Mutating a nanobody against a surface-adhesin protein E-like domain

The target is a surface-adhesin protein E-like domain-containing protein from Betaproteobacteria.

Target sequence: MTRLLRCLPLVLFCHAASAQWEMLGRNEDLRLFVDRGTVQRDGDVATLWQLVDYTSAQWVGAMTVMSVHQRVEYDCAARRTRTVAGAAYSEQMGRGRQVFTEKVANPEWVAIPAGGTGEALWKIACGAQ

Starting nanobody, numbered sequentially along the chain: QVQLVESGGGLVQTGGSLRLSCAASGRNLSNYETGWFRQAPGKEREFVSSIGGYLPITFYANSVKGRFTISRDNAKNTVYLQMNSLKAEDTAVYYCAAIAGVSFYTRRDDEYDYWGQGTQVTVSS

This is the structural model for those sequences.
């Protein structure tokens, strides 16, 4: 859990990175956010944290879900994507209790269609080559 | 490639129950959002319910909430739709569909890539 530390101009505090959620898309059920500061690249694979924020309550069993954090990998050479981990939260924007979490055991690469939000995310993760 | 095969459709009286199955092969549904759609004669295909891949978050059309339950058995690579308190308006061909990759939990049929052949559900009044 990353704490936001805001430094005053005349006081020496350590600076901490803050999440900067940018909305990339939405439909009637949800909004999708990305944090560009989370991009990490290792060879042809880039990793990006994304947030899905629901407009109304969803459920896992009896537990309320309002948002999901996802760690997503992008294949910059072959224009493919896969989700590798995620966590569901009881409140919007990753707030509240973490009600479910999973690391995907055998994530599959899938092609990214042209012209959609997936392509926009791929360009963000891979640096818009 | 994921292949989807539906089963469990049939004839049932109003108020009855049916359980539909969508068995998948080729790929693990834990990497796919899986949904049920239905199409009645003379109507457009409509969303019924969906379940997420690695996070099994469920969604329901308003017309089926409280009556239908979607679930997944990962060991059998199968998604189920338990349909209770059936009404005549539930009569339709029911389709299983899947979309791979980063799931945005869509209700739009034109965003799903893989489809089964459908199974008929008929609810007699």
């Amino acid at each position: 859990m990353t704490r936001l530390l805001r430094c005053l101009p005349l006081v020496l505090f350590c600076h901490a990175a803050s999440a900067q959620w940018e909305m990339l898309g939405r439909n009637e059920d949800l909004r999708l956010f990305v944090d560009r500061g989370t991009v990490q690249r290792d060879g042809d694979v880039a990793t990006l944290w994304q947030l899905v924020d629901y407009t109304s309550a969803q459920w896992v069993g009896a537990m309320t879900v309002m948002s999901v954090h996802q760690r997503v990998e992008y294949d910059c050479a072959a224009r493919r994507t896969r989700t590798v981990a995620g966590a569901a939260y009881s409140e919007q924007m990753g707030r509240g209790r973490q009600v479910f979490t999973e690391k995907v055991a055998n994530p599959e690469w899938v092609a990214i269609p042209a012209g959609g939000t997936g392509e926009a995310l791929w360009k963000i993760a891979c640096g818009a080559q | 490639q994921v292949q989807l095969v539906e089963s469990g459709g049939g004839l049932v009286q109003t108020g009855g129950s049916l359980r539909l199955s969508c068995a998948a092969s080729g790929r693990n549904l834990s990497n796919y959002e899986t949904g049920w759609f239905r199409q009645a004669p003379g109507k457009e295909r409509e969303f019924v319910s969906s379940i997420g891949g690695y996070l099994p978050i469920t969604f329901y059309a308003n017309s089926v909430k409280g009556r239908f339950t979607i679930s997944r058995d990962n060991a059998k690579n199968t998604v189920y739709l338990q349909m209770n308190s059936l009404k005549a308006e539930d009569t339709a061909v029911y389709y299983c569909a899947a979309i791979a990759g980063v799931s945005f939990y869509t209700r739009r049929d034109d965003e799903y890539d893989y489809w089964g052949q459908g199974t008929q559900v008929t609810v007699s009044s």

Every structure and binding outcome here is a computed prediction, and nothing has been measured.

1. Problem: How is predicted binding affected by the binder mutations Y54S and L55K? Solution: Negatively. Binder Y54 hydrogen-bonds to target Q70 and lies against T83, G86 and V104, whereas serine hardly reaches the surface. Binder L55 covers target V68, G86, A87 and F100; lysine keeps only F100 of these, though it adds a backbone hydrogen bond with E102. This largely nonpolar patch probably suits hydrophobic side chains better.

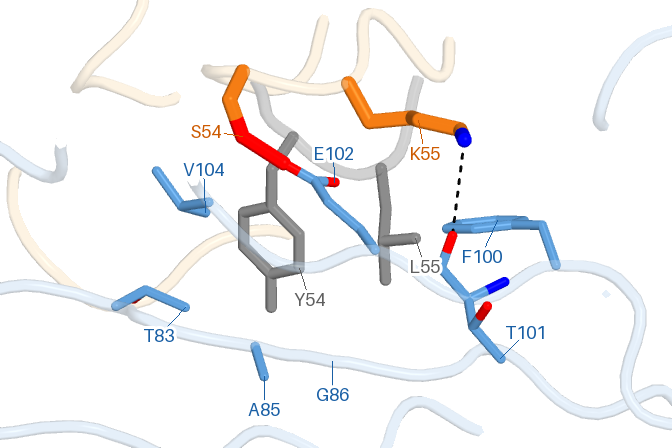
Y54S and L55K near target T83, G86, F100, E102 and V104, with old side chains gray, new ones orange and target residues blue. Here and below, any dashes link polar atoms that lie close in one sampled model; some don't hold up in repeat predictions, and the text doesn't count them.

2. Problem: Is the Y54T, L55D variant likely to gain or lose affinity? Solution: It is predicted to lose affinity. The variant cannot be placed reliably on the target, so its contacts are unknown. One plausible cost is putting a charged aspartate where leucine meets target V68 and F100.

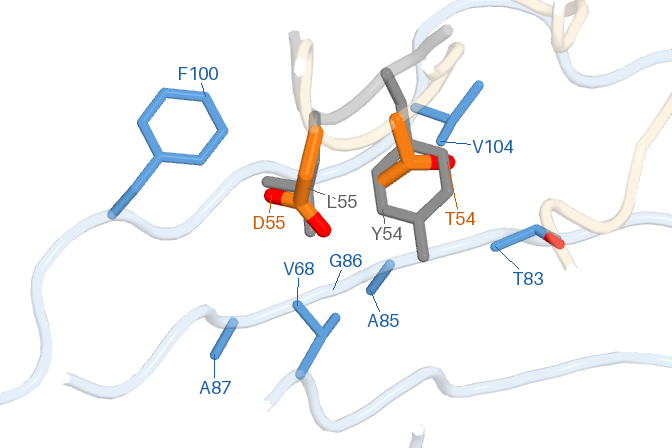
Y54T and L55D, with target V68, T83, F100 and V104.

3. Problem: Do Y54L and F104H reduce the binder's affinity? Solution: No, predicted affinity stays about level. Leucine at binder position 54 cannot hydrogen-bond to target Q70 but still covers T83 and V104, and binder Y105 takes up a bond to Q70. Histidine at 104 gives up the phenylalanine's contacts with target L32 and L121. Hydrophobic bulk may be enough at 54, but with no gain the starting nanobody remains the parent sequence.

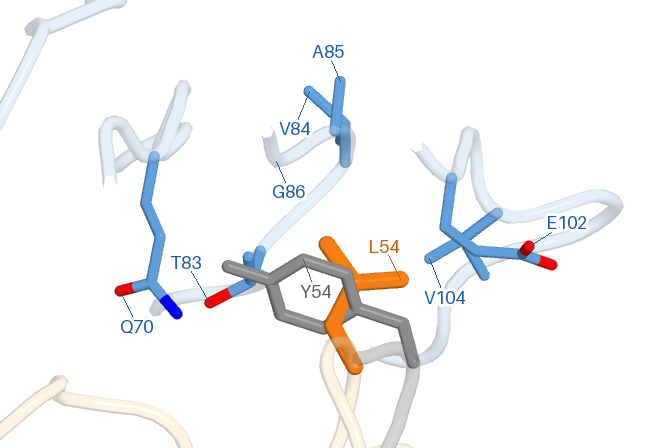
Y54L beside target Q70, T83, A85, E102 and V104.

4. Problem: How is modelled binding affected by R27K and Y105L? Solution: It isn't, really. Binder R27 forms a salt bridge with target E108, which lysine only grazes. Leucine at 105 rests against target Y54 as the tyrosine does, and binder V102 picks up target L121. Neither the salt bridge nor the aromatic ring seems essential.

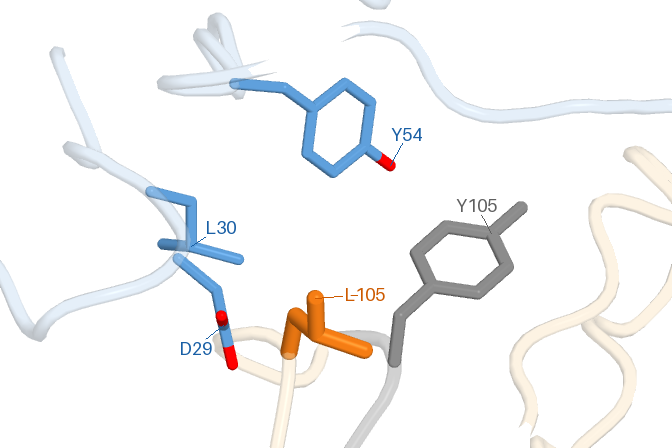
Y105L beside target D29, L30 and Y54.

5. Problem: Should we expect the I57V, V102N variant to gain or lose affinity? Solution: It is predicted to gain, and it becomes the parent sequence. At binder position 102, nonpolar contact with target V72 and T81 gives way to a hydrogen bond with T83, suggesting that an amide suits this threonine-lined spot. Valine at 57 keeps target V60 and trades target Q58 for Y54, while binder T58 adds a hydrogen bond to the backbone of target W59 and binder K65 settles against that tryptophan. The mutations arrive together, so neither can claim the gain alone.

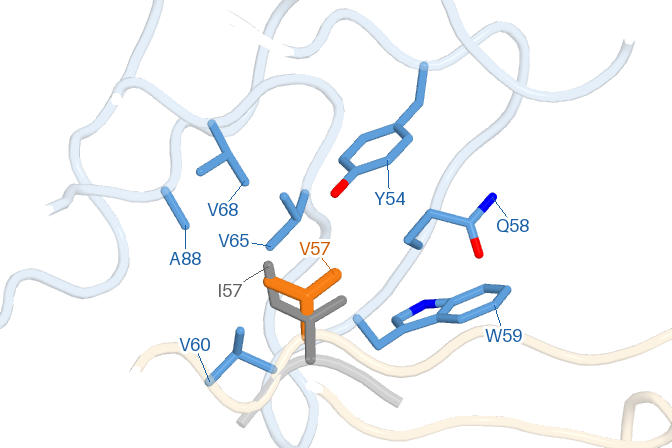
I57V among target Y54, Q58, W59 and V60.

6. Problem: Do Y105W and R107K lower affinity for the target? Solution: No, they leave predicted affinity much as it is. Tryptophan leaves target Y54 for L30, L32 and T117 and makes a backbone hydrogen bond with target N27. Lysine preserves the arginine's salt bridge to target D29 and also pairs with E28. Losses elsewhere may offset this, as binder K65 parts from target W59 and binder F104 from target T117.

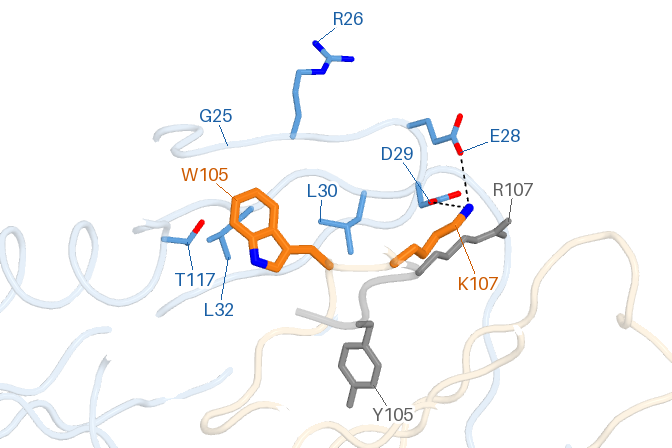
Y105W and R107K near target E28, D29, L30, L32 and T117.

7. Problem: What do G101L and R107H do to predicted binding? Solution: Very little. Binder G101 only brushes target V110, and leucine finds no lasting partner. Histidine replaces the salt bridge to target D29 with hydrogen bonds to E28 and D29, so this acidic spot seems to accept a polar partner as well as a charged one. The bond from binder Y54 to target Q70 disappears without an evident net cost.

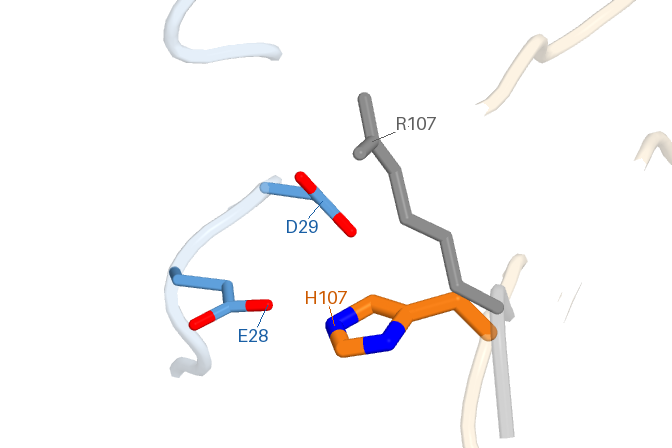
R107H beside target E28 and D29.

8. Problem: Is the F59T, Y105M variant likely to gain or lose affinity? Solution: Likely neither; computed affinity holds. Binder F59 touches target D29, Y54 and Q58, while the smaller threonine retains only Q58. Methionine at 105 keeps the contact with target Y54. Both binder positions appear able to do without a ring.

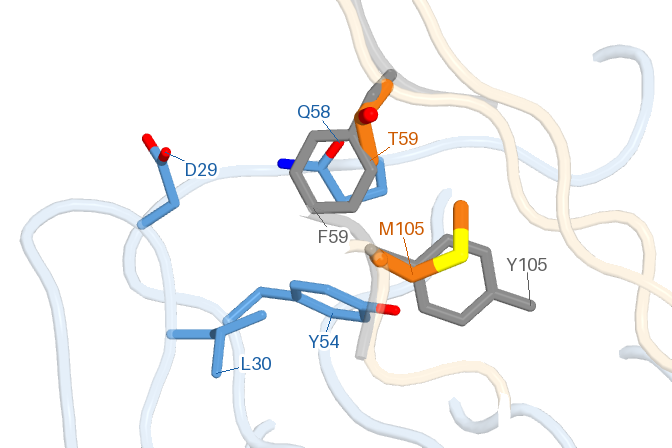
F59T and Y105M near target D29, L30, Y54 and Q58.

9. Problem: Do L55F and P56S reduce the binder's affinity? Solution: Yes, they are predicted to reduce it. Phenylalanine keeps target V68, G86 and F100 but loses A87, and serine gives up the proline's contact with F100. Nearby, binder V57 leaves target V60 and binder T58 loses a hydrogen bond to target W59. A bulkier residue next to a more flexible one may unsettle CDR2, though their effects cannot be separated.

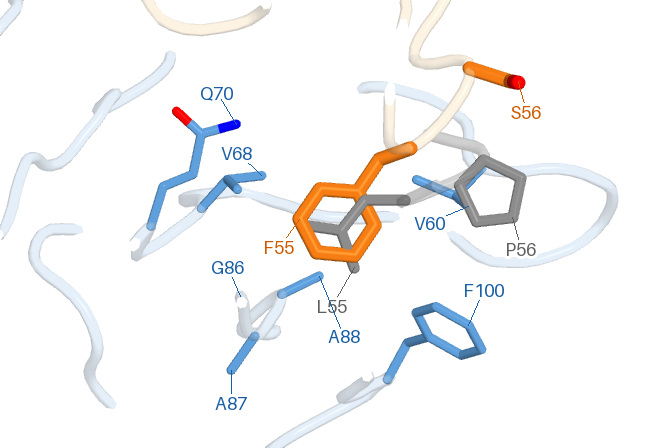
L55F and P56S near target V60, V68, G86, A87 and F100.

10. Problem: How does predicted binding respond to F59R and G101S? Solution: It hardly moves. Arginine loses the ring's contacts with target D29 and Y54 but stays against Q58 and hydrogen-bonds to it, perhaps an even exchange. Serine at 101 merely skims target Q70 and T83, engaging about as little as glycine does.

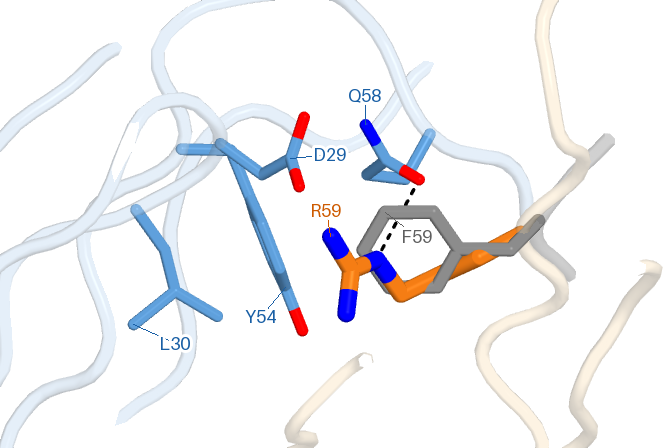
F59R beside target D29, Y54 and Q58.

11. Problem: Would the V57S, F59Y variant gain or lose affinity? Solution: It is predicted to lose a great deal. Binder V57 sits against target Y54 and V60, whereas serine makes only glancing contact with W59 and V60. Tyrosine at 59 scarcely reaches target Q58, and binder K65 loses target W59. Since position 59 has tolerated more drastic mutations, the missing hydrophobic side chain at 57 is the likelier cause.

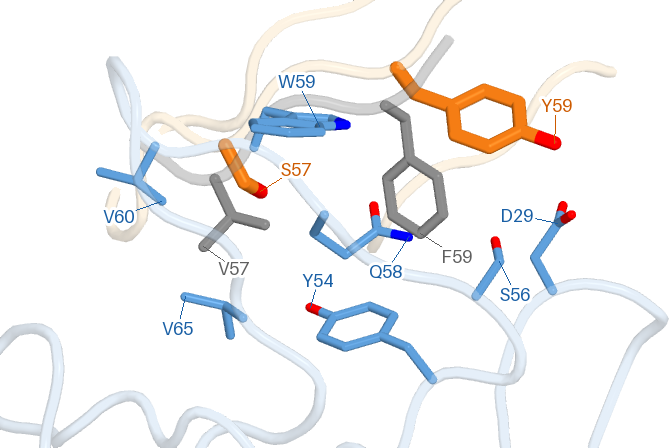
V57S and F59Y near target Y54, Q58, W59 and V60.

12. Problem: Do F59N and A100L reduce affinity for the target? Solution: No, they raise predicted affinity greatly, and this variant becomes the parent sequence. Binder A100 only grazes target V110, but leucine extends to T81, I112 and P113, plausibly covering nonpolar surface that alanine leaves exposed. Asparagine at 59 drops target D29 and Y54 and hydrogen-bonds to Q58. In CDR1, binder R27 and N31 now meet target V110 and binder N28 bonds to target E108, while binder F104 in CDR3 leaves target L32. The leucine is a tempting explanation, because a bond to Q58 brings no gain in variant 10, but it is not tested alone.

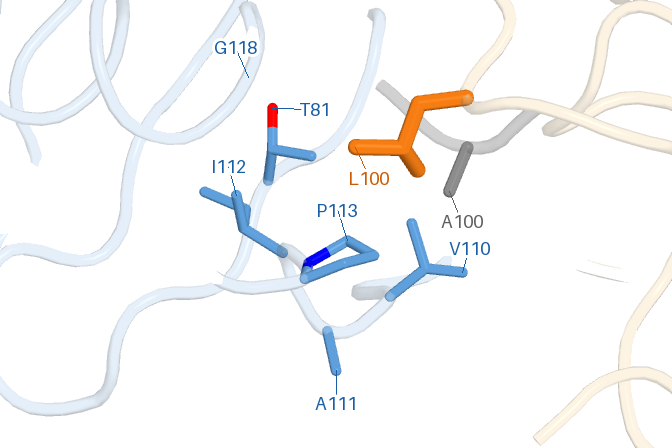
A100L near target T81, V110, I112 and P113, with the old binder laid onto the new pose.

13. Problem: How is computed binding affected by Y54N and Y105M? Solution: Negatively. Asparagine still touches target T83 and V104, and residue 105 of the binder moves from target L30 to target Y54, so the local contacts explain little. Farther off, binder N28 and N31 lose their hydrogen bonds to target E108, although binder Y32 gains one. With Y105M tolerated in variant 8, suspicion falls on the smaller, more polar residue at binder position 54.

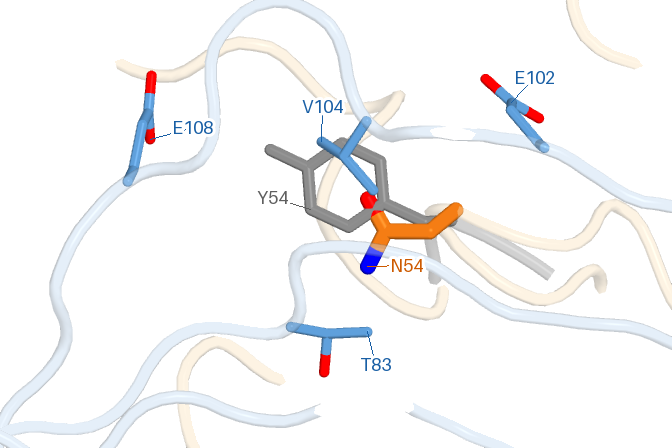
Y54N beside target T83, E102, V104 and E108.

14. Problem: Is the L55F, G101D variant likely to gain or lose affinity? Solution: A large loss is predicted. Phenylalanine shifts off target V68 and A87 toward T83, A85 and E102, and aspartate hydrogen-bonds to target Q70, which glycine only brushes. The new contacts may not repay the loss of leucine's fit and the cost of stripping water from a carboxylate.

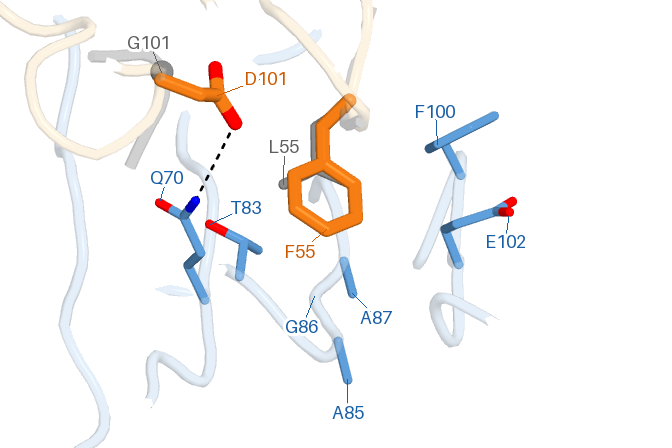
L55F and G101D near target Q70, T83, A85, F100 and E102.

15. Problem: Do N31T and L55F weaken binding to the target? Solution: Yes, modelled affinity falls. Threonine keeps target V110 but lacks the asparagine's hydrogen bond to E108, and phenylalanine again leaves V68 and A87. Binder L100 also loses its hold on target T81, I112 and P113, which suggests that the disturbance spreads across the interface.

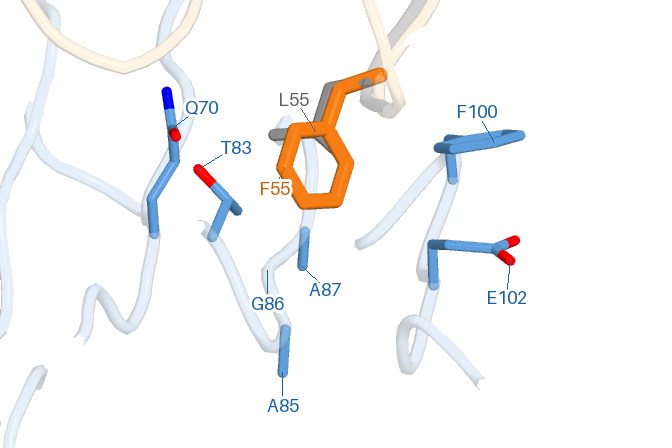
L55F beside target Q70, T83, G86, A87 and F100.

16. Problem: How is predicted binding affected by N31W and Y105W? Solution: Very negatively. Tryptophan at 31 lies against target V104 and E108 without the asparagine's hydrogen bond, and binder R27 and N28 lose target V110 and E108, respectively. Tryptophan at 105 keeps target L30 and adds a hydrogen bond to T117. Because Y105W is tolerated in variant 6, a bulky ring disrupting CDR1 is the more plausible cause.

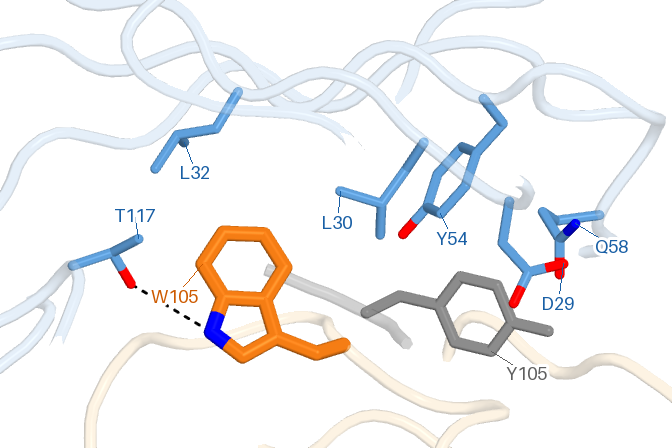
Y105W near target L30, L32, Y54 and T117.

17. Problem: Should the V57G, L100Q variant gain or lose affinity? Solution: It is expected to lose heavily. In the parent sequence, binder V57 contacts target Q58 and V65, and binder L100 contacts target T81, I112 and P113. No dependable arrangement emerges for the variant, so we can only infer that removing one hydrophobic side chain and making the other polar weakens these footholds.

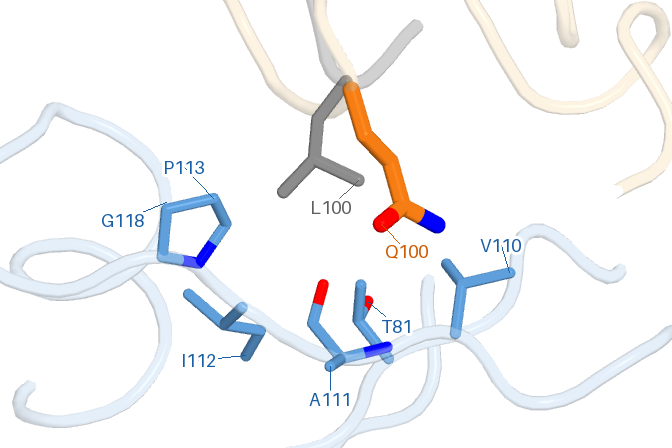
L100Q near target T81, I112 and P113, with the variant laid onto the earlier design's pose.

18. Problem: Do L55F and N59F reduce the binder's affinity? Solution: Yes, predicted affinity drops. Phenylalanine at 55 keeps all of leucine's partners and adds target E102. At 59, it regains target D29 and Y54 but forfeits the hydrogen bond to Q58. Between them, binder P56 loses target F100, binder V57 loses target V65, and binder T58 loses a bond to target W59, so the rings may be displacing their neighbors.

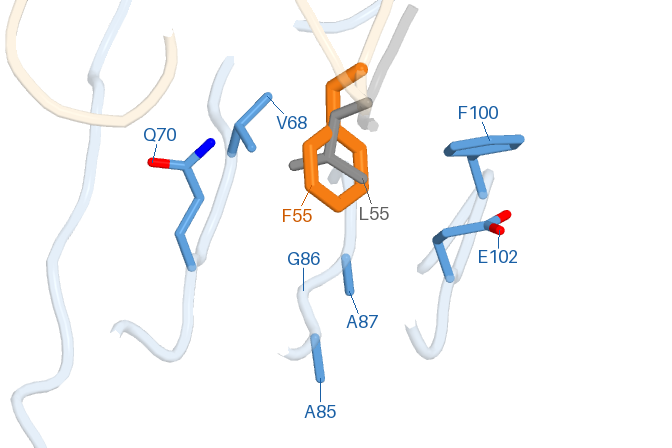
L55F among target V68, Q70, A87, F100 and E102.

The best design is variant 12, which carries I57V, F59N, A100L and V102N. Its interface is modelled with confidence, and it is predicted to bind far better than the starting nanobody.

Final sequence: QVQLVESGGGLVQTGGSLRLSCAASGRNLSNYETGWFRQAPGKEREFVSSIGGYLPVTNYANSVKGRFTISRDNAKNTVYLQMNSLKAEDTAVYYCAAILGNSFYTRRDDEYDYWGQGTQVTVSS

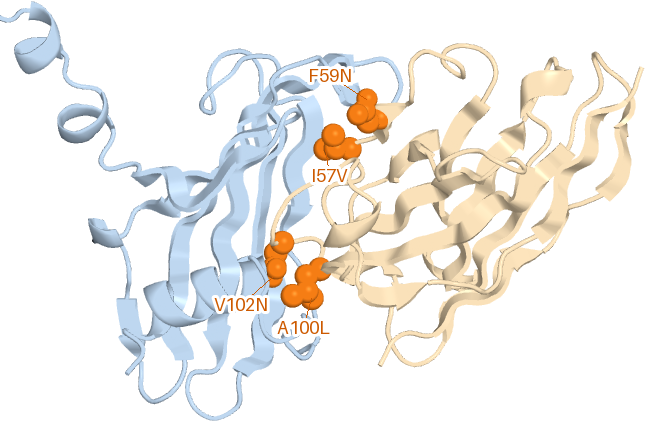
The whole final complex, with the target pale blue, the binder pale orange and side chains that differ from the start as orange spheres.

What, then, does this target want from a binder? The predictions favor a hydrophobic CDR2: tyrosine or leucine at 54 against target T83 and V104, leucine at 55 on target V68, A87 and F100, proline at 56, and valine at 57, with binder T58 bonded to the backbone of target W59. In CDR3 they favor leucine at 100, reaching target I112 and P113. Asparagines supply hydrogen bonds, from binder 102 to target T81 and T83, from binder 59 to target Q58, and from binder 28 and 31 to target E108. Binder positions 105 and 107 appear more permissive.

The predictions disfavor small polar residues at binder position 54, charge or phenylalanine at 55, serine or glycine at 57, and threonine or tryptophan at 31, and they counsel caution with glutamine at 100 and aspartate at 101. All these preferences are inferred from paired mutations. Together they suggest that a new contact is most useful when the neighboring hydrophobic residues stay seated.